Fitting a Helical Minibinder to a Bacterial DUF1579 Protein

A binder for this site on a bacterial DUF1579 domain-containing protein has to solve a problem of mixed chemistry. The target's strands display aromatic and aliphatic side chains alongside acidic and basic ones, with loops at the margins. Covering nonpolar surface releases water and is generally favorable, but covering a charged or polar group is costly unless it finds a new partner.

The target sequence is: MPRLWKKGRGKLGVLAPLHGAWVAEAESPRGPLRCYRQLAPVLGGKYLQLDVRWEFGSATAGAAYEERALIGEGADGAVGFWSFTSDGKRSEGTLADVTDLHAEAVGFEADMPAGRARMAYWPAEDGGFHWVVEAKTKAGWRRFTEHHYRAAPVSSGVRRSSERHDGNVAAESLAPLTTP

The starting binder, a helical protein of 63 residues, is: MSEFEEKVREIIERVMSELDDPEDIHDRLVDEVAELAKKYNVIEYQAFRYMLEYIEIYKERRR

All structures and binding effects here come from computation, without measurement, and may be mistaken. Each trial mutates the working design, the best binder so far, and is judged against it.

Trial 1, p.Asp27His + p.Ile43Gln, is predicted to be strongly deleterious. In the starting binder, Asp27 in helix 2 hydrogen-bonds to the backbone of target Lys138, while Ile43, in the loop before helix 3, nestles against target Trp54, Phe56 and Tyr65. The variant cannot be placed reliably on the target. A polar amide plausibly suits that aromatic cluster poorly, but either mutation could be responsible.

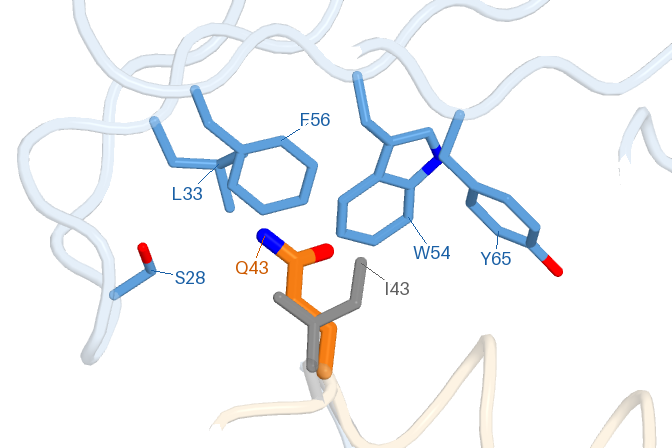
The p.Ile43Gln mutation, overlaid on the earlier pose near target Trp54, Phe56 and Tyr65, with the old side chain gray, the new one orange and target residues blue. These views use one predicted model apiece and draw its polar contacts as dashes; the discussion ignores those that don't recur across predictions.

Trial 2 makes p.Glu5Ala, and the predicted effect is neutral. Glu5 in binder helix 1 forms a salt bridge with target Lys89, whereas alanine keeps no lasting contact. The bridge seems dispensable, perhaps because binder Glu53 pairs with the same lysine. The starting binder remains the working design.

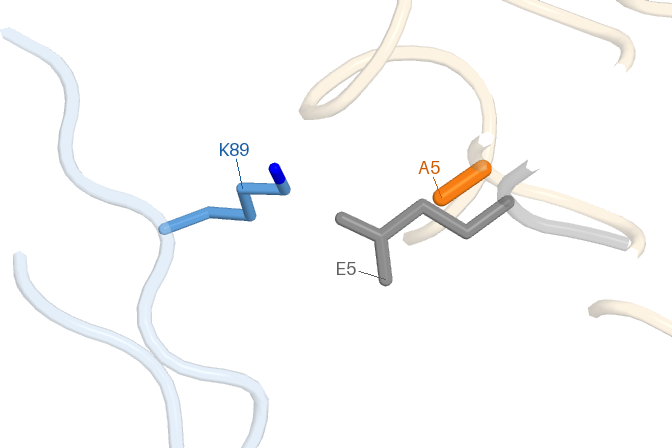
The p.Glu5Ala mutation beside target Lys89.

In trial 3, p.Leu52Gln scores far below the working design. Leu52 in binder helix 3 rests against target Met112. Glutamine instead touches target Pro113 and Ala114 and hydrogen-bonds to the latter's backbone, while binder Tyr45 loses its packing with target Glu67 and Trp131. The new hydrogen bond apparently cannot repay the loss of a well-matched nonpolar contact.

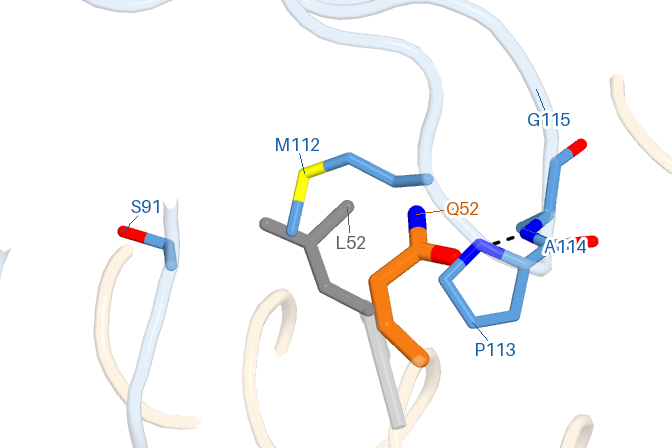
The p.Leu52Gln mutation with target Met112, Pro113 and Ala114.

Trial 4 introduces p.Ile43Pro, which is predicted to be strongly deleterious. Where isoleucine lies against target Trp54, Phe56 and Tyr65, the proline variant yields no dependable binding arrangement. Proline is also nonpolar, but it has less reach and constrains the backbone, so the shape of the residue probably matters here as well as its hydrophobicity.

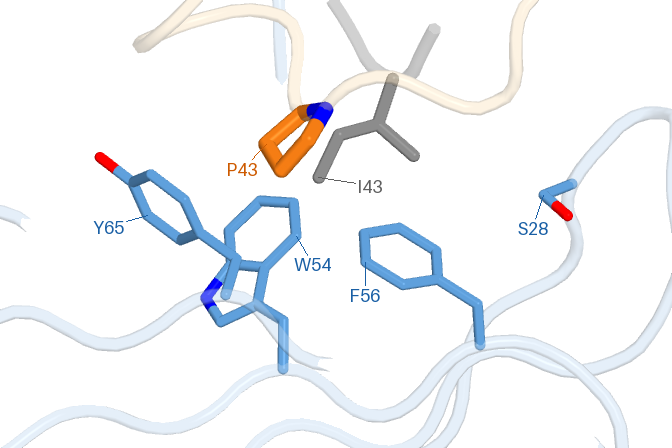
The p.Ile43Pro mutation near target Trp54, Phe56 and Tyr65.

With p.Arg49Lys, trial 5 scores above the working design. Arg49 in binder helix 3 forms a salt bridge with target Glu67 and a hydrogen bond with target Ser83. Lysine preserves both and also reaches target Ser91, suggesting that its compact charged tip fits this polar patch well. Elsewhere, binder Glu44 replaces Asp31 as the partner of target Arg142, so the gain may not be purely local. Lys49 is carried forward.

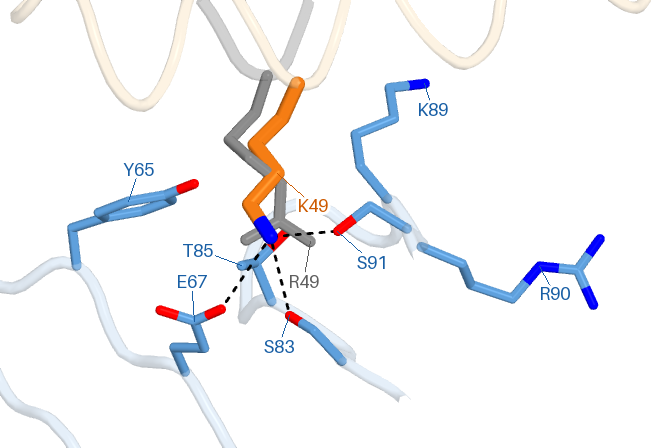
The p.Arg49Lys mutation among target Glu67, Ser83 and Ser91.

Trial 6 combines p.Pro22Gly + p.Lys49Arg and is predicted to be beneficial. Pro22, in the binder loop before helix 2, only grazes target Ala114, and glycine makes no persistent contact. The restored Arg49 retains the bonds to target Glu67, Ser83 and Ser91 and leans against target Thr85. The pose shifts: binder Asp24 trades its salt bridge with target Lys138 for packing against that residue and target Thr137, and binder Ile25 meets target Ala135.

Glycine may free the loop to settle differently, although this comparison alone cannot divide the credit. The variant becomes the working design, with Gly22 now its only difference from the start.

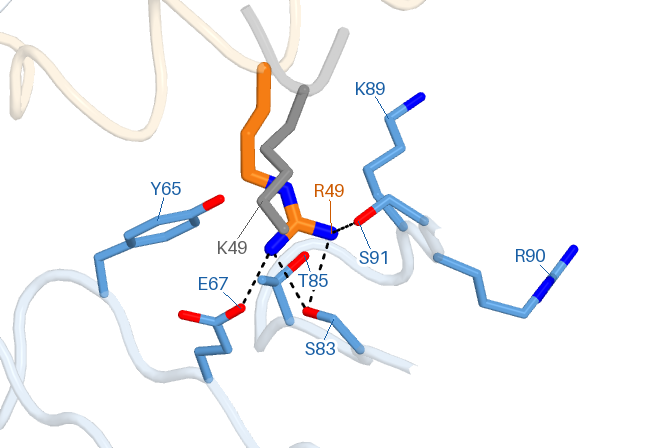
The p.Lys49Arg mutation with target Glu67, Ser83, Thr85 and Ser91.

For trial 7, p.Asn41Gln + p.Ile43Pro, the prediction is deleterious. Binder loop residue Asn41 touches target Pro29 and Arg30, with a backbone hydrogen bond to the latter, and glutamine keeps only the packing with Arg30. Pro43 still meets the aromatic cluster in this background but misses target Leu33, which isoleucine now reaches. Either thinning of the loop's contacts could explain the decline.

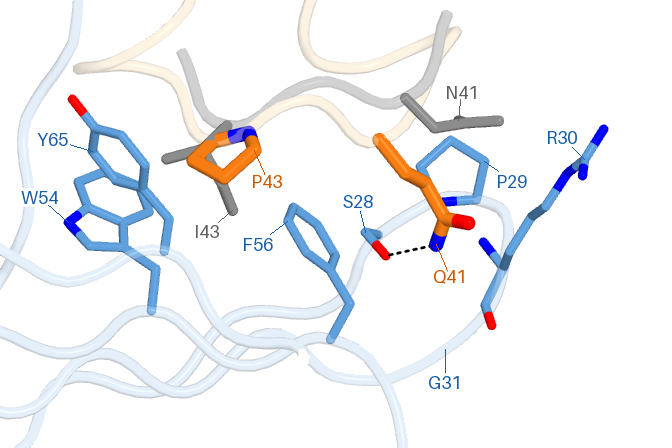
The p.Asn41Gln + p.Ile43Pro mutations near target Pro29, Arg30, Trp54, Phe56 and Tyr65.

Trial 8, p.Glu5Pro + p.Glu53Lys, scores far below the working design. Both binder glutamates pair with target Lys89, and neither replacement holds a contact with the target. Binder Glu56 also leaves target Met112 and Ala114. Since Glu5 was expendable earlier, the charge reversal in helix 3 is a reasonable suspect, as lysine could repel lysine. However, proline may also distort helix 1, and the effects are not separated.

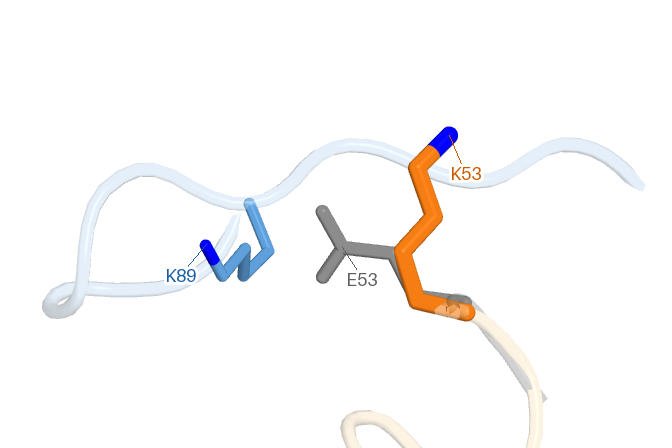
The p.Glu53Lys mutation beside target Lys89.

The pair in trial 9, p.Ala37Thr + p.Ile43Pro, is predicted to be deleterious. Ala37 in binder helix 2 has no regular partner, and threonine adds a contact with target Phe144. Pro43, though, keeps only target Trp54 and Tyr65, giving up Leu33 and Phe56. The pose moves, and binder Ile25 parts from target Ala135. Whatever threonine contributes, the pair falls short, consistent with proline covering the cluster less well.

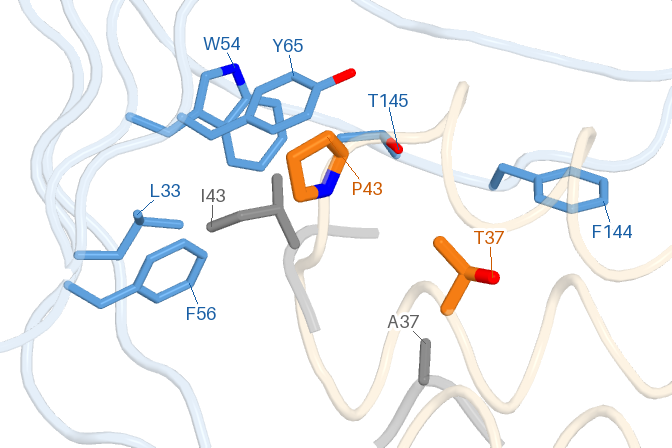
The p.Ala37Thr + p.Ile43Pro mutations with target Leu33, Trp54, Phe56, Tyr65 and Phe144.

Trial 10 tests p.Ile43Pro + p.Leu52Ala, which scores far below the working design. Binder Pro43 again reaches only target Trp54 and Tyr65. Leu52 had contacted target Met112 and Ala117, whereas alanine sits by target Pro113 and Ala114 in a shifted pose. The drop exceeds those of the other Pro43 pairs, hinting that position 52 needs nonpolar bulk, which neither alanine nor glutamine supplies.

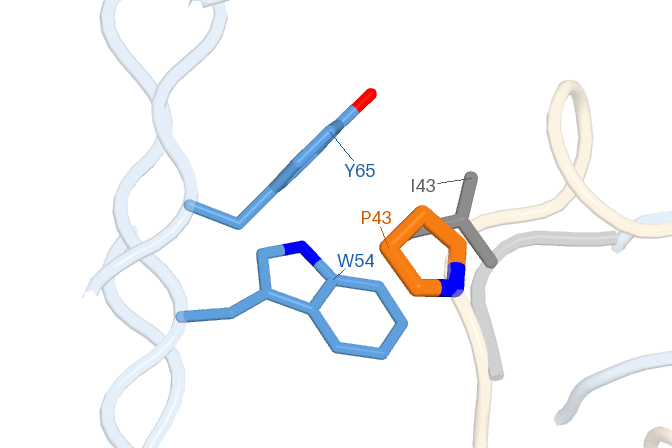
The p.Ile43Pro mutation near target Trp54 and Tyr65, with the old binder overlaid on the new pose.

In trial 11, p.Gln46Leu is predicted to be strongly deleterious. Gln46 in binder helix 3 lies against target Tyr65 and hydrogen-bonds to target Asp87. Leucine keeps the tyrosine contact but cannot donate a hydrogen bond, and farther away binder Asp27 loses its salt bridge with target Arg142. Added hydrophobicity seems a poor exchange where a target carboxylate needs a partner.

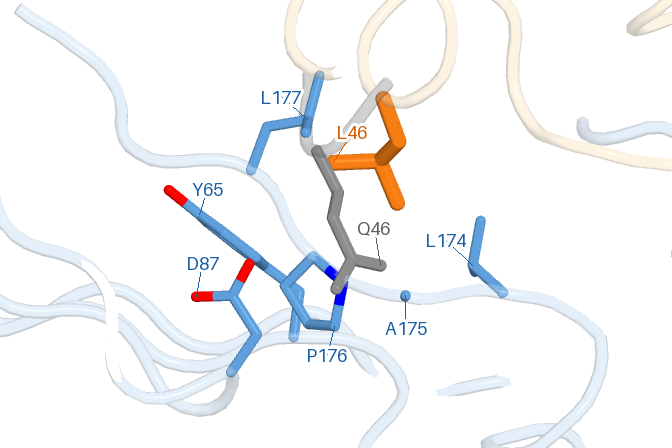
The p.Gln46Leu mutation with target Tyr65 and Asp87.

Trial 12 brings p.Tyr45Arg + p.Lys59Ile and scores far below the working design. Tyr45 in binder helix 3 is surrounded by target Trp54, Tyr65, Met119, Trp131 and Val133, and it hydrogen-bonds to target Glu67. Lys59, near the end of that helix, touches target Ala114. The variant has no trustworthy placement. Putting a charge in the tyrosine's largely nonpolar pocket is the likelier cause, though the pairing leaves this unproven.

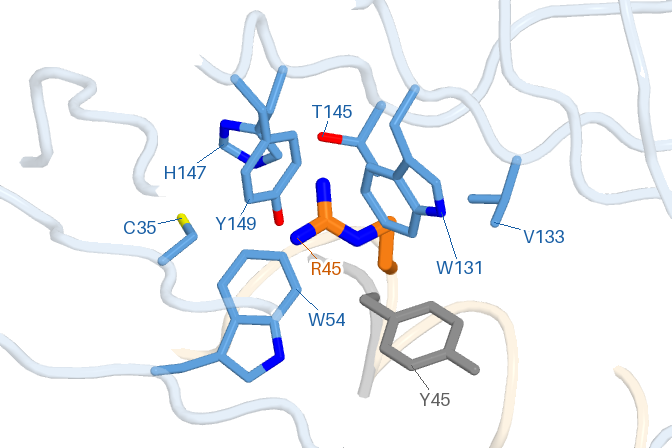
The p.Tyr45Arg mutation, overlaid on the earlier pose near target Trp54, Trp131 and Val133.

The mutations of trial 13, p.Glu23Ser + p.Asp27Glu, are together predicted to be neutral. Binder loop residue Glu23 merely brushes target Gly115, and serine has no stable contact. Glu27 stays against target Thr137 and Arg142 but lacks the salt bridge that Asp27 made with the arginine. Meanwhile, binder Asp21 pairs with target Lys138. This edge appears able to rearrange its charge pairs at little cost, and the working design is unchanged.

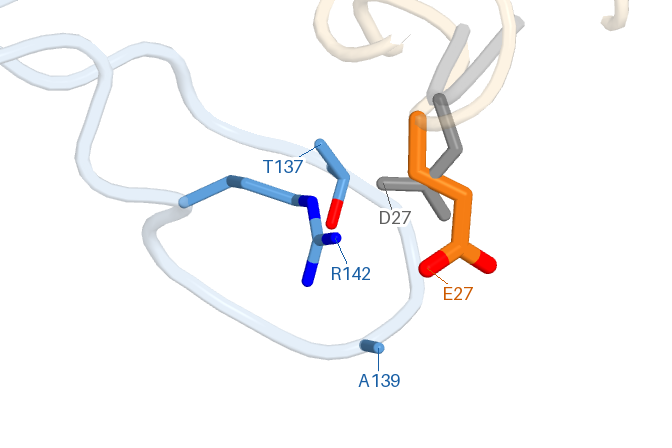
The p.Asp27Glu mutation beside target Thr137 and Arg142.

Trial 14, p.Tyr50Val, scores below the working design. Tyr50 in binder helix 3 lies along target Asp87 and Lys89 and hydrogen-bonds to the aspartate. The shorter valine retains only the lysine contact, and binder Glu5 ends up near the like charge of Asp87. As at position 46, removing a partner of this carboxylate appears costly, although valine's weaker helix preference may contribute.

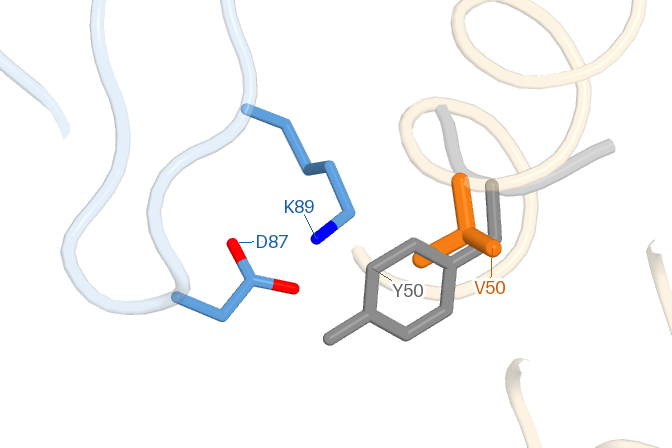
The p.Tyr50Val mutation with target Asp87 and Lys89.

In trial 15, p.Glu5Leu scores about level with the working design. Binder Glu5 again gives up its salt bridge with target Lys89, and leucine finds no consistent partner. Together with the alanine result, this suggests that the position contributes little to predicted binding. Glu5 is kept.

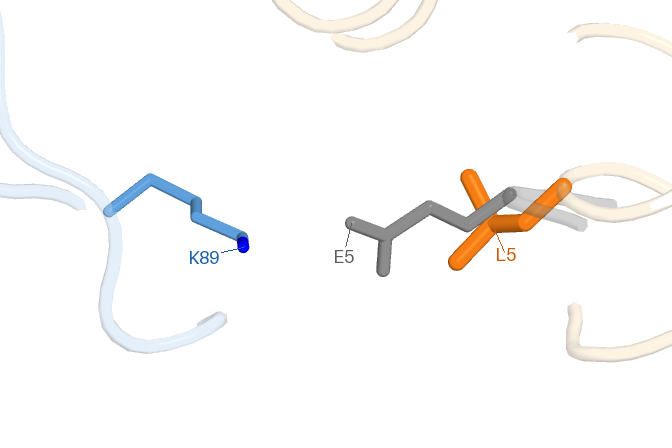
The p.Glu5Leu mutation beside target Lys89.

Trial 16 joins p.Phe48Leu + p.Glu56Lys in binder helix 3, with a predicted effect that is strongly deleterious. Phe48 spreads across target Ala117, Val133, Glu134, Ala135 and Phe144, of which leucine reaches only Phe144. Glu56 touches target Met112 and Ala114 and hydrogen-bonds to the Ala114 backbone, whereas lysine contacts only target Pro113. Both the lost ring and the lost hydrogen bond could matter, and neither is tested alone.

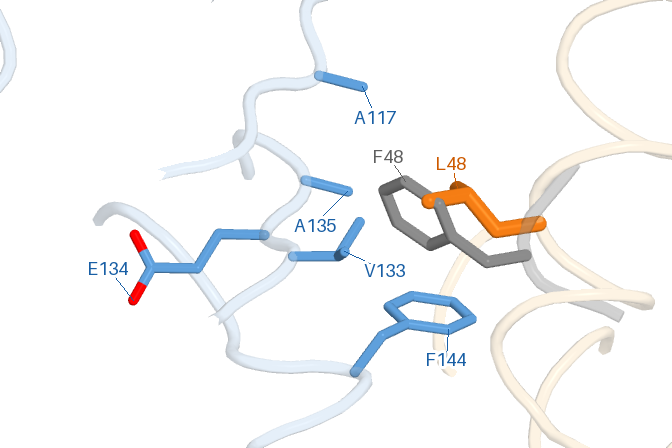
The p.Phe48Leu mutation with target Ala117, Val133, Glu134, Ala135 and Phe144.

With p.Tyr45Glu, trial 17 scores far below the working design. At this binder position, glutamate touches target Trp54 and Trp131 and hydrogen-bonds to Trp54, but it loses the tyrosine's contacts with target Tyr65, Met119 and Val133. It also puts a negative charge near target Glu67, where tyrosine offered a hydrogen bond. Taken with the arginine variant, this suggests that the pocket prefers an uncharged aromatic ring with a polar tip.

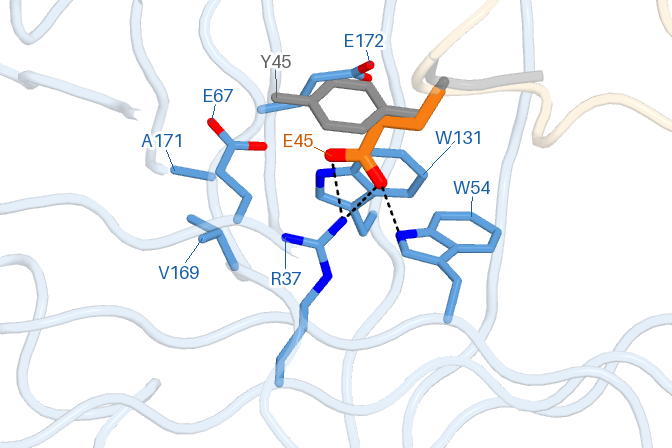
The p.Tyr45Glu mutation near target Trp54, Glu67 and Trp131.

The best design overall is the one from trial 6, which scores far above the start and has a confidently predicted interface. Because position 49 returned to arginine, p.Pro22Gly alone accounts for that computed gain. Glycine itself has no steady partner, so it presumably acts through the shape of the loop.

The final sequence is: MSEFEEKVREIIERVMSELDDGEDIHDRLVDEVAELAKKYNVIEYQAFRYMLEYIEIYKERRR

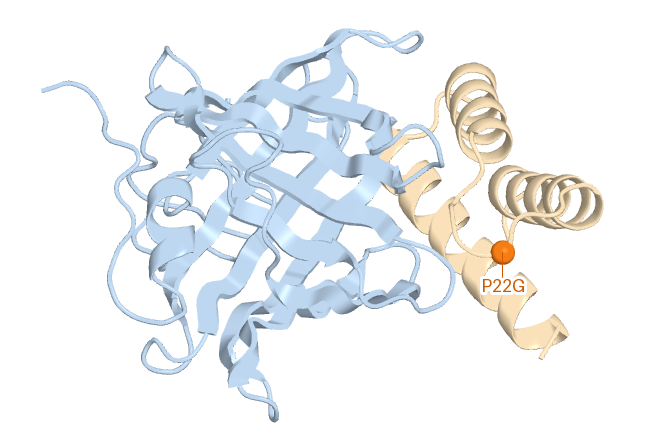
The whole final complex, with the target pale blue, the binder pale orange and the change from the start shown as orange spheres.

For this target, the predictions favor an interface built on binder helix 3 and the loop leading into it. Its nonpolar core has Ile43 against the target's aromatic cluster, Tyr45 between the target's tryptophans with its hydroxyl at target Glu67, and Leu52 against target Met112. The broad ring of binder Phe48 probably belongs to this core too, though the evidence comes from a paired mutation.

Around that core, the predictions favor polar partners: a basic side chain at binder position 49 for target Glu67, and hydrogen-bond donors at binder positions 46 and 50 for target Asp87. Less certainly, they support keeping binder Glu53 for target Lys89 and binder Glu56 for the backbone of target Ala114. Glycine is preferred to proline at binder position 22, while position 5 tolerates alanine or leucine, and positions 23 and 27 accept the modest changes tried together. The predictions argue against proline at position 43, a charge at 45, a small or polar residue at 52, and aliphatic replacements at 46 or 50.